# Antibody side chains at the surface of a URI-domain protein

The target was a putative endonuclease containing a URI domain, from Spongiibacter sp. IMCC21906.

Target sequence: MKIAAIYILYDPSAGGRLYLDATADLQKRLWAHKHAPPNHAIRSLPEHTLVYYEILENMHQALMRKREIKQSGSHTNIRMIKQSNPEWRDLSAEIAKQAGAVHPNPLT

Starting antibody Fv, with heavy chain (HC) and light chain (LC) each numbered sequentially: VH: EVQLVESGAEVKKPGSSVKVSCMASGGSISDHGFSWVRQAPGQGLEWMGGILLTLELINYAQKFQGRVTITADASTSTVYMELSSLRSEDTAVYYCARNAADDRSSRLTYALAVWGQGTTVTVSS VL: QSALTQPASLSGSPGQSITISCSGSSSDSIDSKSVSWYQQHPGKAPKLIIYDNSKRPSGVSDRLSGSKSGTTASLTISGLQAEDEADYYCSSRLYGIRRVFGGGTKLTVL

Co-folded model of the target and the binder:
């Protein structure tokens, strides 16, 4: 089952950067960040890590949530991460476990 | 071009605390990650913790959680490490190290490119 | 999290090539993260010699090369010289700004 979400990636390069985005399929999007060649809006950087996510009903809700967060100011991303993931752990294993528990990973 | 200047050697009693400073000359500390790495006599390198000011990101190694505090003062370009409840096995050289900024000649983003010369802390009764 | 395993010591003769291995005990510690290598002479601070698995900082000899395959990173020193006698450490990032060092390899040039 596809997981619609907003998520934040941590890029450790150049003093550290945060990327906020929305997706209709979080697991496929996380795979693309690690493996796909750079040919679209999201860079394939092997050092990107997932530091925050919110599961939403659908892509429309994910886009609405993304807009809301962007309008809340530049430190909102940091605050959300600190509240839910204060150690800045890579959360991608949680998503792989959810997707792999019932159905095999089609891209492995 | 950038140099990390650490504070001088310390002799401490068990149960006390030590605070080591690391001043970055030739640049701001706000755009870089800093790490504290120690080395006991005859032993290997041990990562203790680090700080990245722009993201308010601080991590500590689990072994030192609760005993180590890393802080920074951007106005003096200085990073600090304080280790409390000292024991004899905390006798070591304490290094500060900094990553490099991404630049046009090399990409040293997560590597510890610049090192201080180390601060010897001796814990004895 | 995961330890990085290096041989404790290695030796080689002048002019030989030698390779120091660095193996992760978990796939999350090395195969998806960039590896760096540090050289440390006695009494001195560590010096970065390899970053991003295989890249050399300015001023590091091209006799030193790095690679990574799967969960194993390797540092190769060709044309061994007396000044290569040192301790060598691999390191990788875990999460956030956290990192881990291997246990170190003492290289002796005989």
């Amino acid at each position: 089952m596809k997981i619609a979400a907003i998520y934040i990636l941590y890029d450790p390069s150049a003093g550290g950067r945060l990327y906020l985005d929305a997706t209709a399929d979080l697991q496929k999007r996380l795979w693309a960040h690690k493996h796909a060649p750079p040919n679209h809006a999201i860079r394939s950087l092997p050092e990107h890590t997932l530091v925050y996510y919110e599961i939403l009903e659908n892509m429309h809700q994910a886009l609405m949530r993304k807009r809301e967060i962007k309008q809340s100011g530049s430190h909102t991303n940091i605050r959300m991460i600190k509240q839910s993931n204060p150690e800045w752990r890579d959360l991608s294993a949680e998503i792989a476990k959810q997707a792999g528990a019932v159905h095999p990973n089609p891209l492995t | 071009e950038v140099q990390l200047v650490e504070s001088g050697a310390e002799v401490k009693k068990p149960g006390s605390s030590v605070k080591v400073s690391c001043m970055a000359s030739g640049g701001s500390i706000s755009d870089h990650g800093f790490s504290w790495v120690r080395q006991a006599p005859g032993q290997g390198l041990e990562w203790m913790g680090g700080i990245l000011l722009t993201l308010e990101l601080i991590n500590y190694a689990q072994k030192f959680q609760g005993r180590v505090t890393i802080t920074a003062d951007a106005s003096t370009s200085t990073v600090y490490m304080e280790l409390s409840s000292l024991r004899s096995e905390d006798t070591a050289v304490y290094y500060c190290a900094r990553n490099a900024a991404d630049d046009r000649s090399s990409r040293l983003t997560y590597a510890l490119a610049v090192w201080g010369q180390g601060t010897t802390v001796t814990v004895s009764s | 999290q995961s330890a990085l395993t290096q041989p404790a010591s290695l030796s080689g003769s002048p002019g030989q090539s030698i390779t120091i291995s660095c193996s992760g005990s978990s796939s999350d510690s090395i195969d998806s993260k960039s590896v760096s290598w540090y050289q440390q002479h006695p009494g001195k601070a560590p010096k970065l010699i390899i970053y991003d698995n295989s890249k050399r900082p300015s001023g590091v000899s091209d006799r030193l090369s790095g690679s990574k395959s799967g969960t194993t990173a390797s540092l190769t020193i060709s044309g061994l010289q007396a000044e290569d006698e040192a301790d060598y450490y691999c390191s990788s990032r875990l999460y956030g700004i956290r990192r881990v060092f291997g246990g170190g390899t003492k290289l002796t040039v005989l």

Every structure and outcome here is a model's prediction, and none has been checked by experiment.

## Around target Tyr10 and Pro12

We began with HC L52A + LC R93Y, which left predicted binding about the same. In CDR-H2, alanine only grazed target Gly15, where leucine had packed. In CDR-L3, tyrosine kept arginine's contact with target Pro12 but lost its salt bridge and hydrogen bond to target Glu47. New HC bonds to target Ala14 and Arg17 may have compensated.

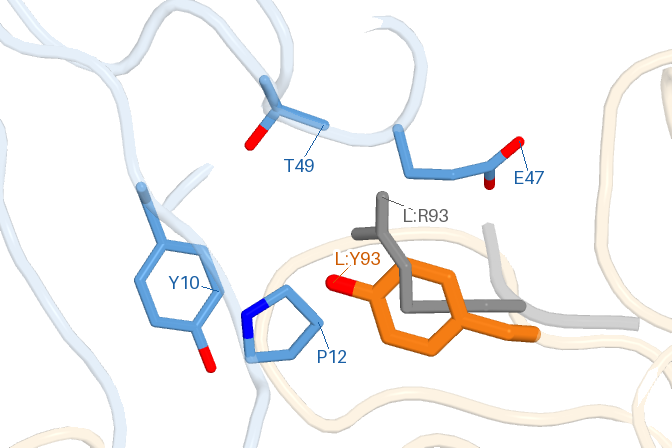
LC R93Y, with the old side chain gray, the new one orange, and target Tyr10, Pro12, Glu47 and Thr49 blue. Here and below, any dashes link polar atoms that lie close in one sampled model; the text follows the consensus of the predictions, so the two can differ.

With HC L55K + LC K33G, the modelled interaction got much weaker, and no reliable pose emerged. HC Leu55 had nestled among target Tyr10, Gly16, Leu18, Ile78 and Trp88, while LC Lys33 was peripheral. Placing a charge in that greasy patch was the likelier problem.

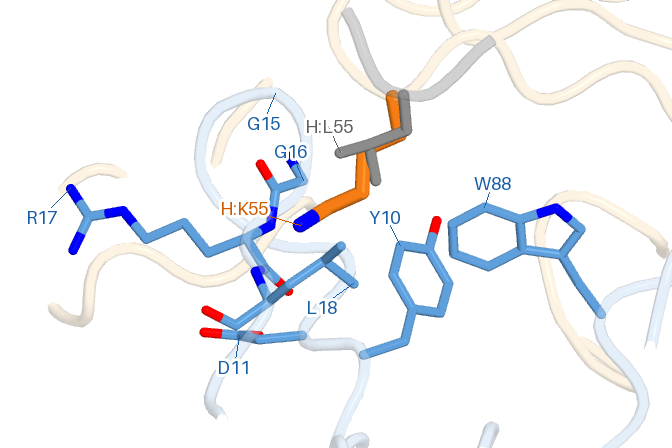
HC L55K, laid onto the earlier pose, beside target Tyr10, Gly16, Leu18 and Trp88.

Next, HC Y110F + LC Y95I was predicted to impair binding severely. HC Tyr110 had rested on target Pro12, and LC Tyr95 had lain against target Glu87 and Arg89, hydrogen-bonding to the latter. Both hydroxyls and one ring were gone, but without a trustworthy pose we could not tell which mattered.

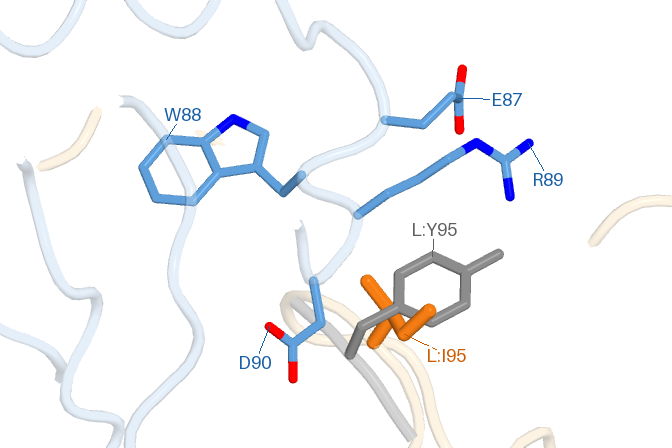
LC Y95I near target Glu87, Trp88 and Arg89.

HC L52S + HC T109H weakened the modelled interaction. Serine gave up leucine's packing against target Gly15, and histidine found no lasting partner where threonine had brushed target Pro12 and Ser13. Despite new hydrogen bonds elsewhere, CDR-H2 lost packing against target Tyr10 and Ile78, suggesting a loosened loop.

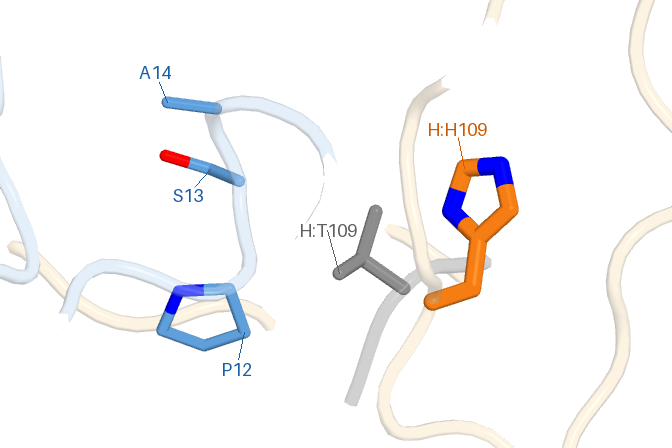
HC T109H beside target Pro12, Ser13 and Ala14.

The following round, HC Y110L + LC Y95I, greatly impaired predicted binding and again left the pose uncertain. Both tyrosines had become aliphatic, unable to make side-chain hydrogen bonds. The shared LC swap could explain this round and the third, but so could losing HC Tyr110.

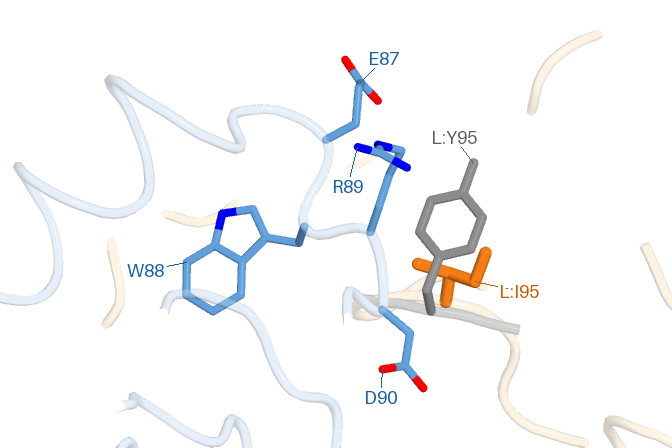
LC Y95I with target Glu87, Trp88, Arg89 and Asp90.

The modelled interaction got weaker with HC T109V + LC G96A. Valine settled against target Ser13, but alanine lost glycine's backbone hydrogen bond with target Trp88, and HC Asn59 let go of target Glu87. Perhaps even a methyl group hindered the close approach of the two backbones.

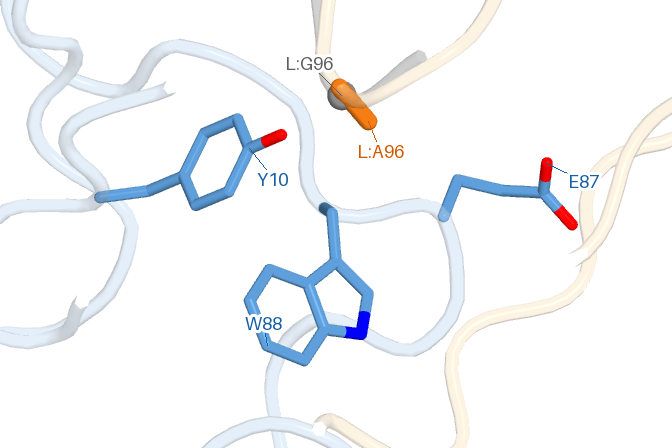
LC G96A beside target Tyr10, Glu87 and Trp88.

## CDR-H2 and the contacts near target Glu47

HC T54Y + LC R93N made little difference to predicted binding. Tyrosine, replacing a loosely engaged threonine, hydrogen-bonded to the backbone of target Gly16. The shorter asparagine lost arginine's bonds to target Glu47, and LC Ser34 lost its backbone bond there too. Either gains balanced losses, or those bonds contributed little.

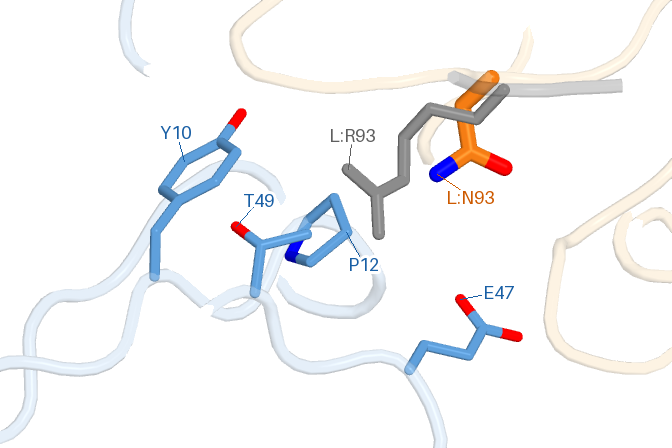
LC R93N near target Pro12 and Glu47.

What about HC L57E + LC R93N? The modelled interaction became far weaker, with no dependable pose. HC Leu57 had leaned on target Tyr10 and Trp88. Since the LC swap had just been tolerated, suspicion fell on glutamate, whose charge would be poorly accommodated against those rings.

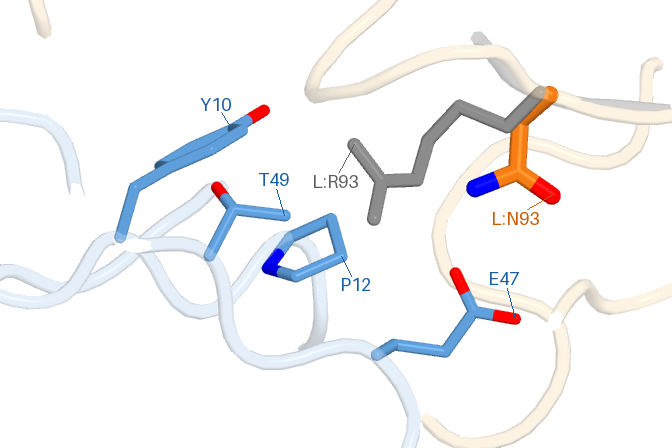
LC R93N, laid onto the earlier pose, near target Pro12 and Glu47.

HC E56L + LC S32Y was predicted to impair binding sharply. Glutamate had packed against target Ile78 and Lys82 and formed a salt bridge with that lysine; leucine offered it only a backbone hydrogen bond. HC Leu57 and Asn59 also lost contacts. LC position 32 remained marginal, so the missing charge pair seemed the likelier cause.

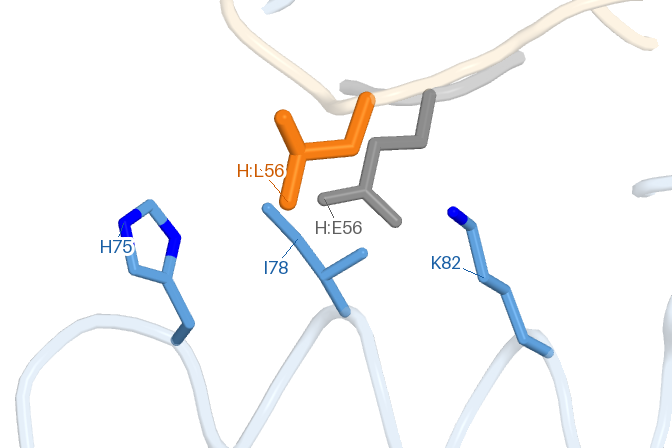
HC E56L facing target His75, Ile78 and Lys82.

Predicted binding held steady with HC L57I + HC T109H. Isoleucine preserved the packing against target Tyr10 and Trp88, as one might expect from a similar hydrocarbon, and histidine reached target Ser13. The backbone of target Glu87 traded its hydrogen bond from HC Asn59 for one from LC Arg98.

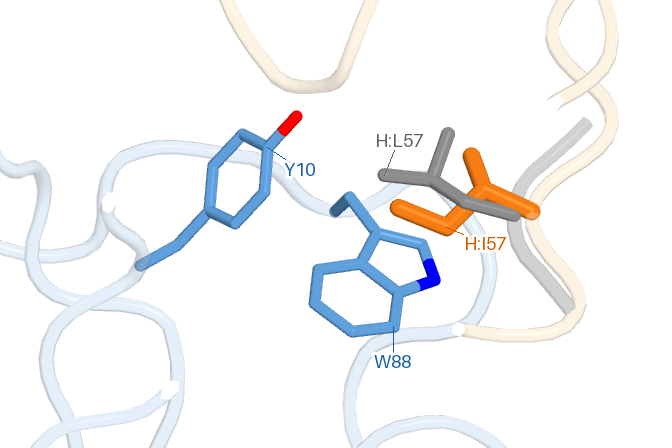
HC L57I against target Tyr10 and Trp88.

After HC T109L + LC R93Q, the modelled interaction was essentially unchanged. Leucine made no persistent contact, and glutamine merely skimmed target Pro12 and Glu47. Once more, the salt bridge from LC Arg93 looked dispensable.

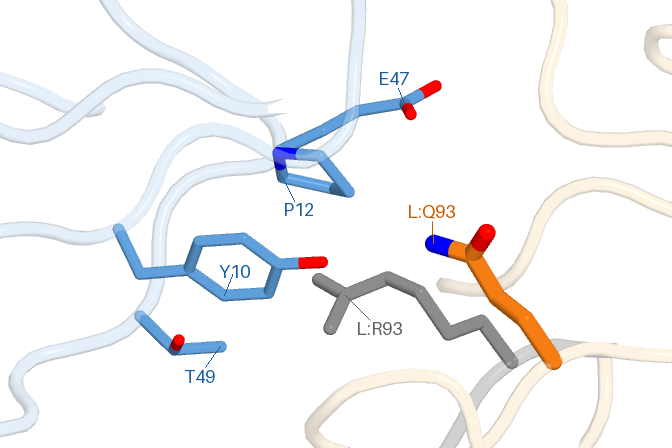
LC R93Q near target Pro12 and Glu47.

Then came HC L52M + HC L57T, and a much weaker modelled interaction. Methionine extended its reach from target Gly15 to Pro12 and Gly16. Threonine hydrogen-bonded to target Trp88 but no longer packed against target Tyr10, and nearby contacts with target Ile78 and Glu87 disappeared. This fitted a need for hydrophobic bulk at HC position 57. The starting antibody remained the best design so far.

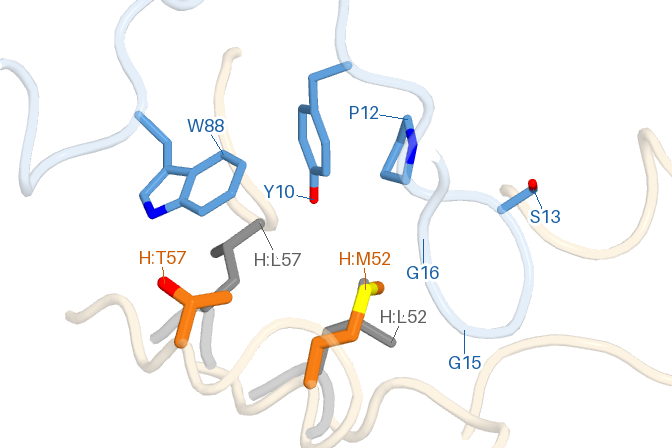
HC L52M + HC L57T among target Tyr10, Pro12, Gly15, Gly16 and Trp88.

## CDR-H3 and its neighbouring loops

HC T54K + HC T109H was predicted to improve binding, and both swaps were carried forward. Lysine, much like threonine, made only glancing contact, here with target Gly15, Gly16 and Ile78. Histidine packed against target Ser13, but it had done so alongside HC L57I without a net gain. The contacts did not settle why this pair helped.

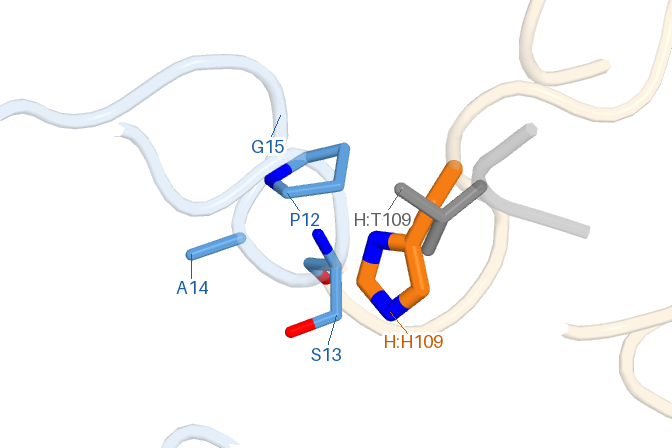
HC T109H alongside target Pro12, Ser13, Ala14 and Gly15.

On that new background, HC L108N + HC H109P left predicted binding about level, so neither swap was kept. HC position 108 stayed free of stable contacts, while proline packed against target Pro12 as well as Ser13. Histidine's particular chemistry therefore seemed unnecessary.

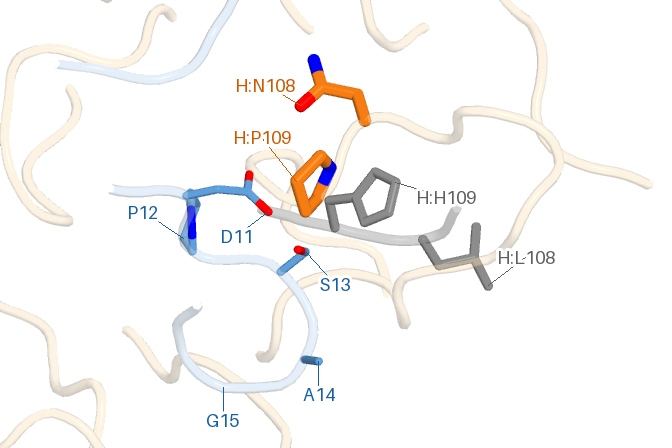
HC L108N + HC H109P near target Pro12, Ser13 and Ala14.

HC L55I + LC G96Y made the modelled interaction far weaker. Isoleucine lost leucine's contact with target Ile78. Where glycine's backbone had bonded to target Tyr10 in the best design so far, tyrosine pressed against target Tyr10 and Trp88 and bonded to the latter's backbone. The pose shifted, possibly to fit the ring. CDR-H2 shed further contacts, and HC Arg104 paired with target Asp11 but approached the like-charged target Arg17.

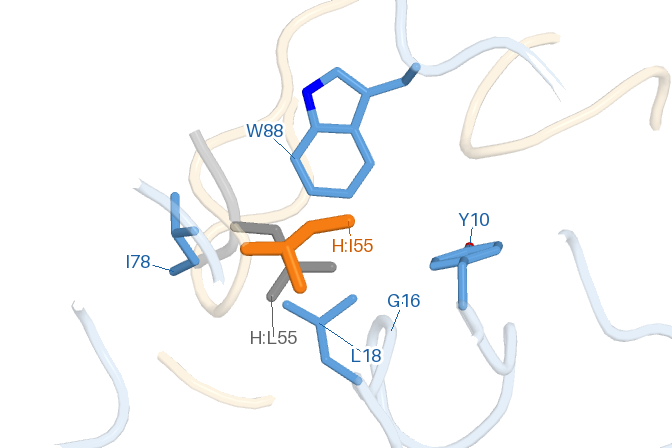
HC L55I among target Tyr10, Gly16, Leu18, Ile78 and Trp88.

With HC S106Q + LC G96F, predicted binding was heavily impaired, and the complex could not be placed reliably. HC Ser106 had no lasting target partner, so we could more plausibly blame the loss of LC Gly96, consistent with the alanine and tyrosine rounds.

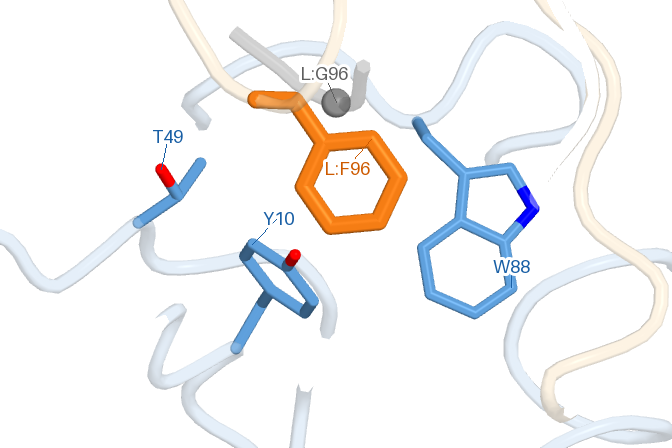
LC G96F beside target Tyr10, Thr49 and Trp88.

HC S105D + LC S34P strengthened the modelled interaction, and both swaps were kept. Neither changed its own contacts much: HC position 105 had no steady partner, and LC position 34 still grazed target Glu47. Elsewhere, HC Arg107 gained packing and a salt bridge with that glutamate, and HC Lys54 bonded to the backbone of target Ala14. The benefit may have come indirectly, through loop shape.

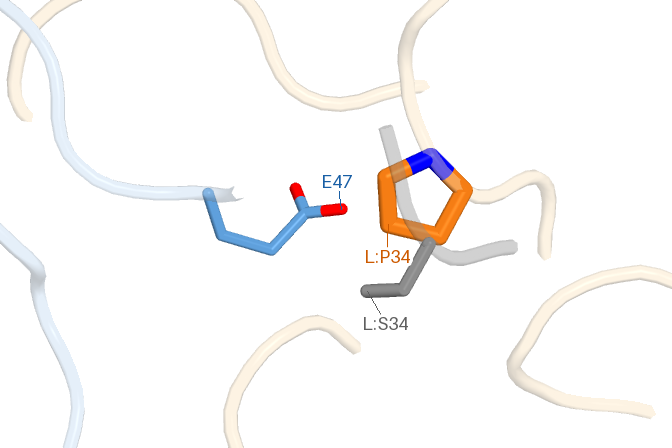
LC S34P beside target Glu47.

## The interface as a whole

The best design overall carried HC T54K + HC S105D + HC T109H + LC S34P, and its modelled interaction was far stronger than the starting antibody's, with a confidently predicted interface.

Final sequence: VH: EVQLVESGAEVKKPGSSVKVSCMASGGSISDHGFSWVRQAPGQGLEWMGGILLKLELINYAQKFQGRVTITADASTSTVYMELSSLRSEDTAVYYCARNAADDRDSRLHYALAVWGQGTTVTVSS VL: QSALTQPASLSGSPGQSITISCSGSSSDSIDSKPVSWYQQHPGKAPKLIIYDNSKRPSGVSDRLSGSKSGTTASLTISGLQAEDEADYYCSSRLYGIRRVFGGGTKLTVL

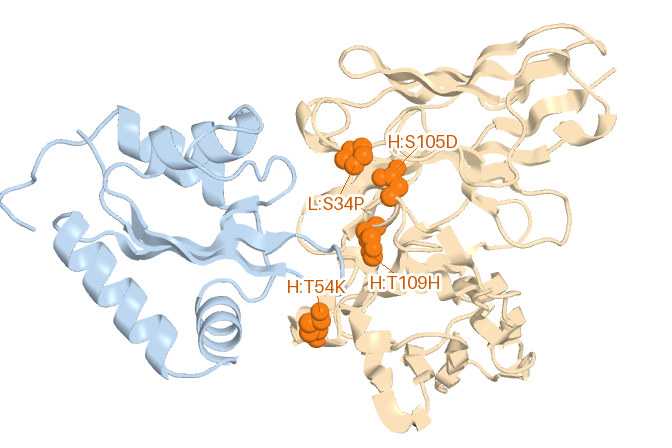
The final complex, with the target pale blue, the binder pale orange and the changed side chains as orange spheres.

So what did this target want? Swaps always came in pairs, so each preference was an inference. In CDR-H2, the predictions favored leucine at HC position 55, leucine or isoleucine at HC 57 against target Tyr10 and Trp88, and glutamate at HC 56 opposite target Lys82. They also favored LC Gly96 for close backbone bonding, and keeping the pair of tyrosines, LC Tyr95 by target Arg89 and HC Tyr110 by target Pro12.

There was more freedom at HC positions 54 and 109 and LC position 93, and the predicted gains came from swaps at lightly engaged sites. The predictions favored exploring that rim while avoiding charged or small polar residues in the hydrophobic patch, loss of the charge pair with target Lys82, and added bulk at LC position 96.